Student: The target is a YbgC/FadM family acyl-CoA thioesterase from Campylobacter: MRIRIYYEDTDAGGIVYHSNYIKFCERARSEIVFKAGIKFSKDRHFVVTKLLANYIKPAVLGDILEVKTCLESIGKASLSLNQNIYRTESINQVLKDPELLFTAKITVGFMLYGKLGRLEPELVSLFSSKL

The starting minibinder is: GEAVNLDELSDEEFKQLIEQLFEGMEEIEEKLGISSDEIDEVVFKKNGKELTLEFYADEEKPPVYVKKFELN

Predicted starting complex, target first:
């Protein structure tokens, strides 16, 4: 998922405010869900239950970022993901290679009828709607 | 191995991964006599085109079953 950094994403110090990286990760996960054609409702959706973030280098105004989302594991009631954010373009310099800015380990739970759901039914429904 | 990048899977590769996950659950029941309900977590590892699925009954013990396949 490709993101341009605008003034609204930055703080008074001219760098991207730390909470925005988490927002970018959420949008990347949502885009995967949308492309898969997965239908969510109040009674059937994912929730983040754990997030561990590392802030490596700041993004600045005009940067182009890319979020990479990787699946590590599937548990009974959760998914474990890694989400990395790279700077791929900058208005201030020519980049030779993508630059890692941020990493996150994310645990996502399944919510089914107001309770954490079991892996098998939610997983099958999720992936079947993609296929 | 590295984690599976969901952004880079084709629809056919994604379908293959899901088929292998469920086939692995069936193989565990048939070959080992272990109920699929006893599997707590499945870890995905990629090395080039080869995927390894590790099936755990307990995260702190070795996997009870390992399944490898190549993405087409």
């Amino acid at each position: 998922m490709r993101i341009r950094i605008y003034y609204e994403d930055t703080d008074a110090g001219g760098i991207v405010y730390h909470s925005n990286y988490i927002k970018f990760c959420e949008r990347a996960r949502s885009e995967i869900v949308f492309k898969a054609g997965i239908k969510f409702s109040k009674d059937r959706h994912f929730v983040v239950t754990k997030l561990l973030a590392n802030y490596i280098k700041p993004a600045v105004l005009g940067d182009i970022l890319e979020v990479k989302t990787c699946l590590e594991s599937i548990g009974k009631a959760s998914l474990s993901l890694n989400q990395n954010i790279y700077r791929t373009e900058s208005i201030n310099q020519v980049l030779k290679d993508p630059e890692l800015l941020f990493t996150a380990k994310i645990t996502v739970g399944f919510m089914l009828y107001g309770k954490l759901g079991r892996l098998e039914p939610e997983l099958v429904s999720l992936f079947s709607s993609k296929l | 191995g590295e984690a599976v990048n969901l952004d880079e899977l084709s629809d056919e590769e994604f379908k293959q991964l899901i088929e292998q996950l469920f086939e692995g659950m069936e193989e565990i029941e048939e070959k080992l006599g272990i109920s699929s309900d006893e599997i707590d977590e499945v870890v995905f590892k990629k090395n080039g085109k080869e995927l390894t699925l590790e099936f755990y009954a307990d995260e702190e013990k070795p996997p009870v079953y390992v399944k490898k396949f190549e993405l087409n």

Where do they meet?

Tutor: The binder's first helix lies against a hydrophobic patch that includes target Val124 and Phe127. Its opening loop and first strand form backbone hydrogen bonds along the target stretch from Thr69 to Lys76. All structures and outcomes here come from computation, not experiment.

Student: Does D11R, in the binder's first helix, weaken the interaction?

Tutor: No, the predicted interaction tightens greatly, and Arg11 is carried forward. Asp11 only grazes target Lys130, whereas Arg11 packs against target Ala36 and Leu131 and hydrogen-bonds to the Leu131 backbone. Its reach and positive charge probably suit that end of the target chain. Binder Phe14 also gains contact with target Ala36.

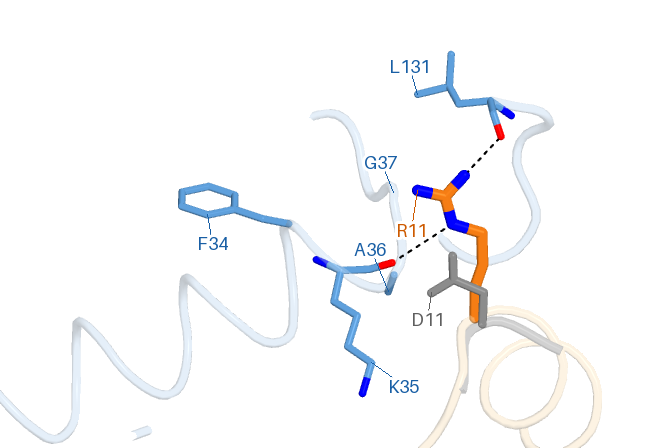
D11R near target Lys35, Ala36 and Leu131, with the old side chain gray, the new one orange and target residues blue. In every panel, a dashed line is a polar contact in that particular model; a bond that most other predictions lack is treated as absent in the text.

Student: Is I18F, further along that helix, favourable or unfavourable for binding?

Tutor: Favourable, by prediction, so Phe18 joins the best design so far. Ile18 packs against target Val124 and Phe127, while Phe18 lies against Ile74 and Phe127. The larger ring seems to bridge the target's strand and its hydrophobic patch.

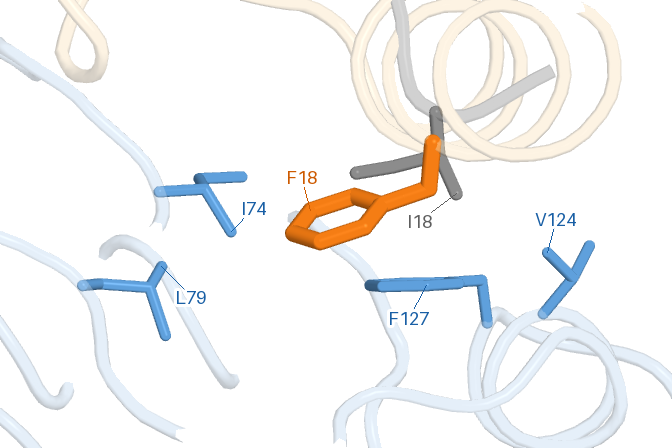
I18F with target Ile74, Leu79, Val124 and Phe127.

Student: Should I expect F18Y to leave binding intact, or change it?

Tutor: Expect a change for the worse, so Phe18 stays. Tyr18 keeps target Phe127 but trades Ile74 for Val124, and binder Lys15, Leu21 and Phe22 each lose a contact. The added hydroxyl may fit poorly in these nonpolar surroundings.

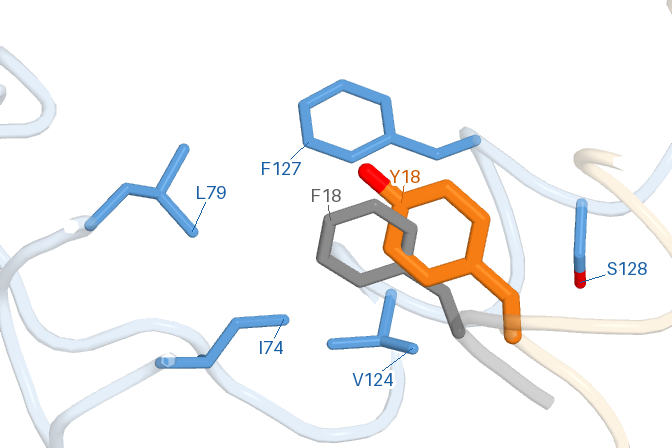
F18Y with target Ile74, Val124 and Phe127.

Student: How would R11D change engagement with the target?

Tutor: It greatly weakens modelled engagement, and Arg11 stays. Here arginine packs on target Ala36 and hydrogen-bonds to the Ser128 backbone, while aspartate merely brushes Lys35 and Lys130. The reversal supports the value of a long, positive side chain, although its hydrogen-bond partner varies between models.

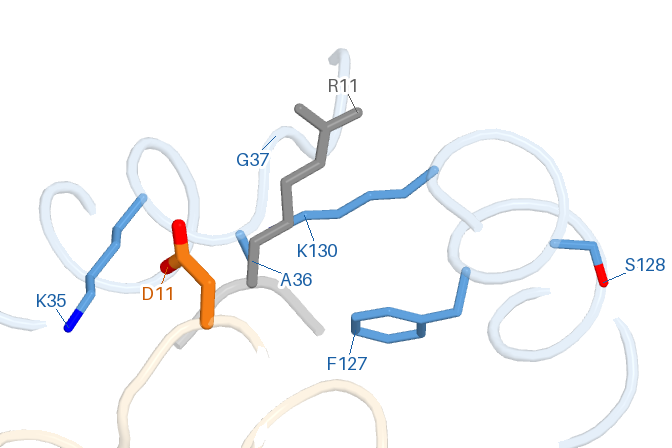
R11D with target Lys35, Ala36, Ser128 and Lys130.

Student: How does L17K, also in the first helix, alter recognition?

Tutor: Predicted recognition worsens sharply, and leucine is retained. Leu17 has only slight contact with target Leu71, yet the lysine variant cannot be placed reliably on the target. The contacts don't explain this; perhaps leucine supports the binder's own hydrophobic packing.

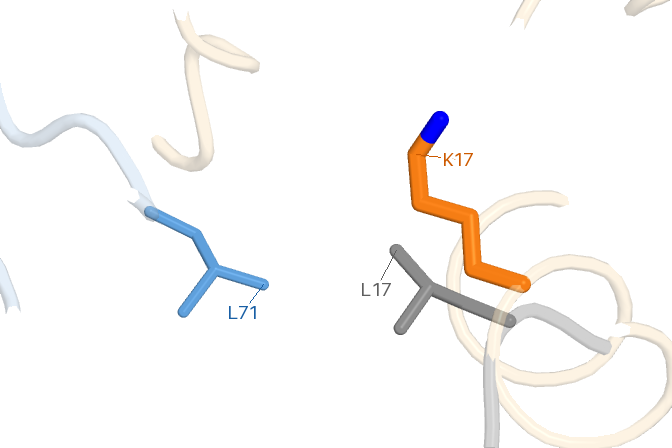
L17K beside target Leu71.

Student: Does binding get worse or better with V42S, in the binder's first strand?

Tutor: Better, the prediction says, and Ser42 is carried forward. Both residues make the same backbone hydrogen bond with target Ile74. Binder Phe44 actually loses its backbone bond to target Glu72 and its packing on Ser73, so the contacts leave the gain unexplained.

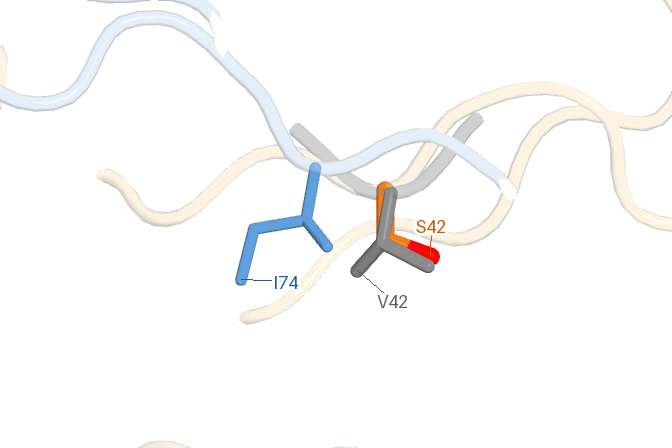
V42S beside target Ile74.

Student: Does F14L, in the first helix, weaken the interaction?

Tutor: Yes, the computed interaction weakens greatly, so Phe14 stays. Its ring spans target Ile32, Ala36 and Phe127, whereas leucine reaches only Ala36. Binder Leu6 also loses target Ile32. Hydrophobicity alone seems insufficient without the ring's breadth.

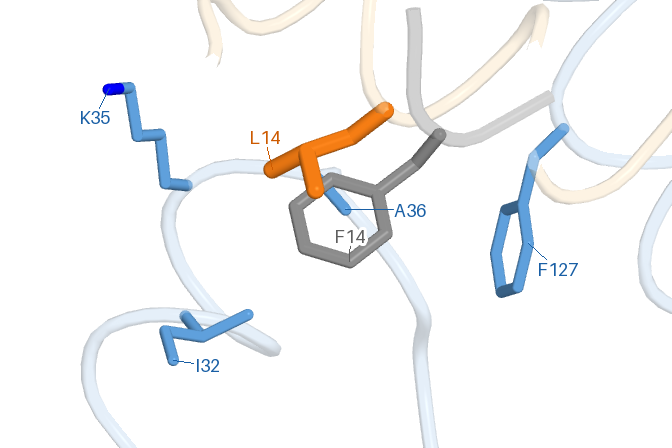
F14L with target Ile32, Ala36 and Phe127.

Student: Is K15F, next door, favourable or unfavourable?

Tutor: Neither; it looks neutral in the model, and Lys15 remains. Lysine already packs against target Val124 and Phe127. Phenylalanine adds Ile38 and Ser128, but binder Phe18 shifts from target Phe127 to Val124. The changes may offset one another.

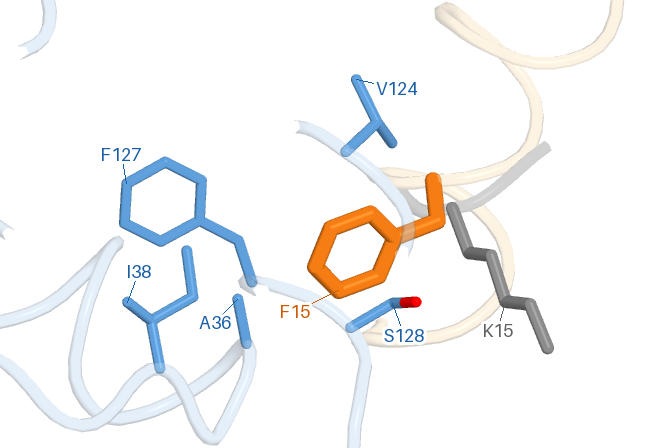
K15F with target Ile38, Val124, Phe127 and Ser128.

Student: Should I expect S42Y to leave binding intact, or change it?

Tutor: Expect it to stay intact, so Ser42 remains. Tyrosine keeps the backbone bond to target Ile74 and also packs against that residue, while binder Leu21 loses its contact there. There is apparently room for bulk, but no net benefit.

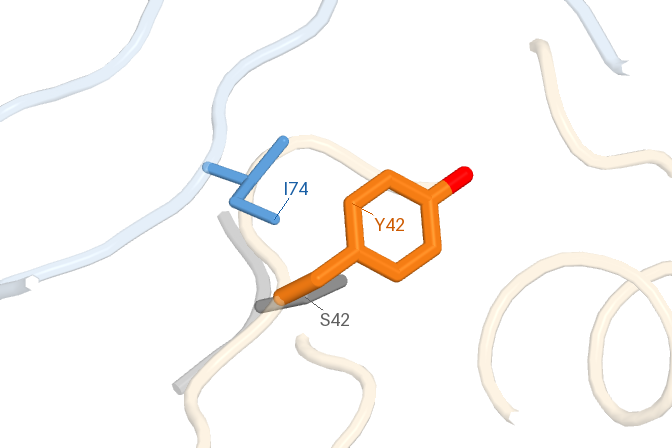
S42Y beside target Ile74.

Student: How would F44D, on the same strand, change engagement?

Tutor: It weakens predicted engagement severely, and Phe44 is kept. The ring covers target Leu71 and Ile74; with aspartate, no dependable bound arrangement emerges. A short, charged side chain is presumably a poor partner for those aliphatic residues.

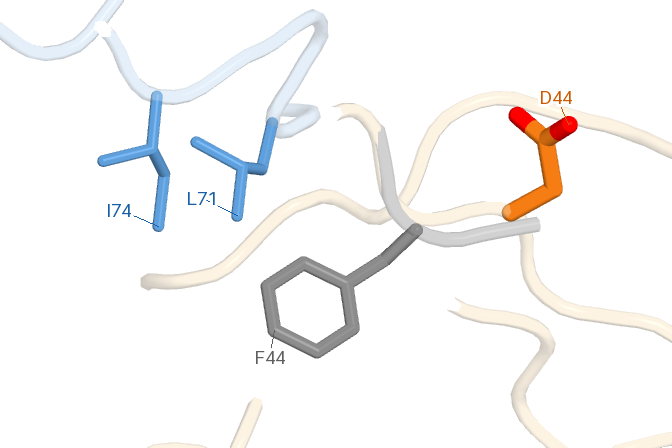
F44D laid onto the earlier design's pose, with target Leu71 and Ile74.

Student: How does N5W, in the opening loop, alter recognition?

Tutor: Recognition is predicted to worsen greatly, so Asn5 stays. Asparagine lightly touches target Thr69 and Cys70, while tryptophan packs against both and Lys68. The extra contact doesn't account for the loss, though a bulky ring might strain the loop's fit along the strand.

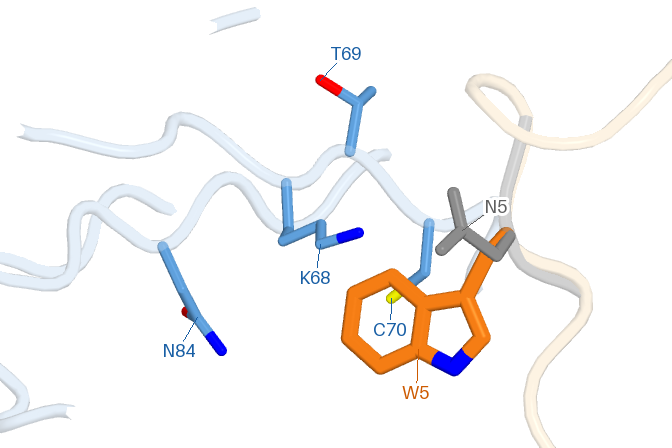
N5W with target Lys68, Thr69 and Cys70.

Student: Is binding worse or better with E41G, in the first strand?

Tutor: Much worse, by prediction, and Glu41 is retained. Glutamate hydrogen-bonds to target Ser73, while glycine only skims Ile74 and Gly75. Besides removing the side chain, glycine adds flexibility that could loosen the strand.

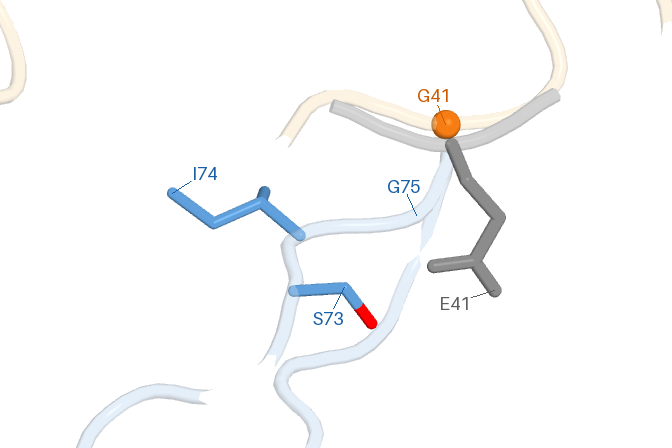
E41G with target Ser73, Ile74 and Gly75.

Student: Does D7R, in the opening loop, weaken the interaction?

Tutor: Yes, the modelled interaction weakens drastically, so Asp7 stays. Aspartate packs against target Thr69 and hydrogen-bonds to its backbone. The arginine variant has no trustworthy placement. A short hydrogen-bond acceptor may anchor this loop in a way that a long, positive donor cannot.

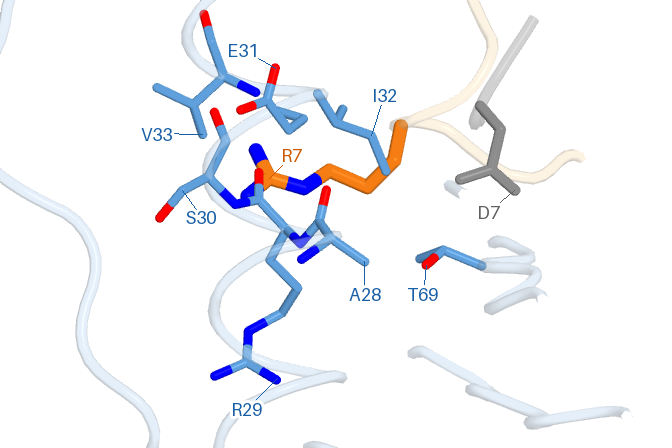
D7R laid onto the earlier design's pose, with target Arg29, Ile32 and Thr69.

Student: Is S42A favourable or unfavourable?

Tutor: Unfavourable in the prediction, so Ser42 stays. The backbone bond to target Ile74 survives, leaving no contact change to blame. Serine and tyrosine both fare better than alanine or valine, which hints that a hydroxyl helps, though no target partner for it appears.

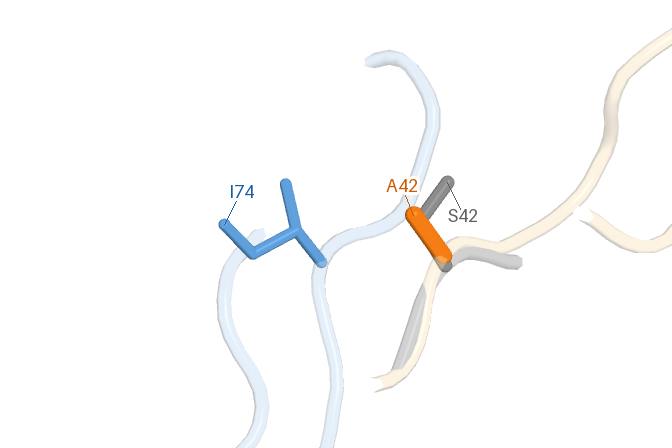
S42A beside target Ile74.

Student: Should I expect E41Q to leave binding intact, or change it?

Tutor: Expect it to remain intact; Glu41 is kept. Glutamine loses the hydrogen bond to target Ser73 and just brushes Ser73 and Ile74. Neither that bond nor the charge therefore seems essential, and glycine's penalty more likely reflects flexibility or the missing side chain.

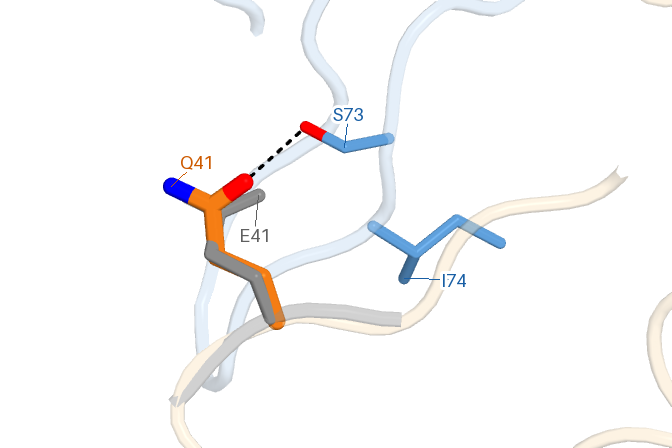
E41Q with target Ser73 and Ile74.

Student: How would L9N, in the loop before the first helix, change engagement?

Tutor: It greatly weakens computed engagement, so Leu9 stays. Leucine has only marginal contact with target Lys35, yet the asparagine variant yields no convincing complex. That contact can't explain the loss; like Leu17, this residue may help hold the binder in shape.

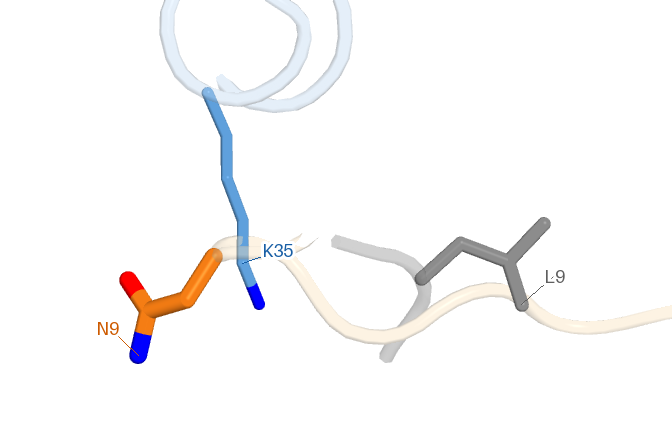
L9N laid onto the earlier design's pose, near target Lys35.

Student: Which design is best overall?

Tutor: The one carrying D11R, I18F and V42S, which is predicted to bind far better than the start, with a confidently modelled interface: GEAVNLDELSREEFKQLFEQLFEGMEEIEEKLGISSDEIDESVFKKNGKELTLEFYADEEKPPVYVKKFELN

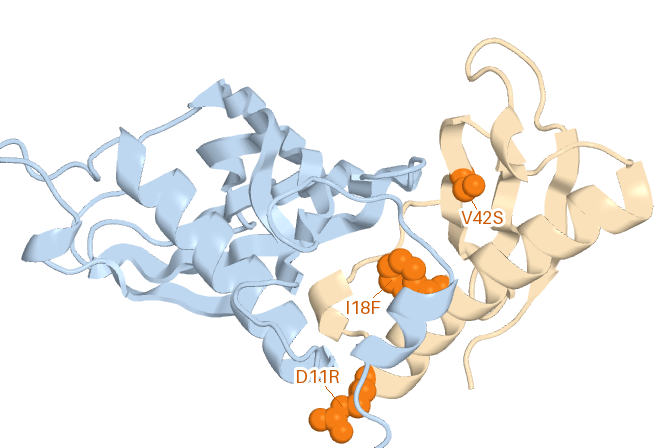
The whole final complex, target pale blue and binder pale orange, with side chains that differ from the start as orange spheres.

Student: So what does this target want from a binder?

Tutor: The predictions favor phenylalanine at binder positions 14, 18 and 44, covering the hydrophobic surface formed by target Ile32, Ala36, Leu71, Ile74, Leu79 and Phe127. They favor a long, positive Arg11 by target Ala36, a short, acidic Asp7 at target Thr69, and Ser42 pairing through its backbone with target Ile74, with tyrosine about as good. Binder Leu9 and Leu17 are worth keeping despite their slight contacts. Position 41 accepts glutamate or glutamine, and position 15 lysine or phenylalanine.

They argue against the polar or charged replacements tried at 9, 17 and 44, and against tryptophan at 5, arginine at 7, aspartate at 11, leucine at 14, tyrosine at 18, glycine at 41 and alanine at 42. Added contact alone is no guarantee of better predicted binding.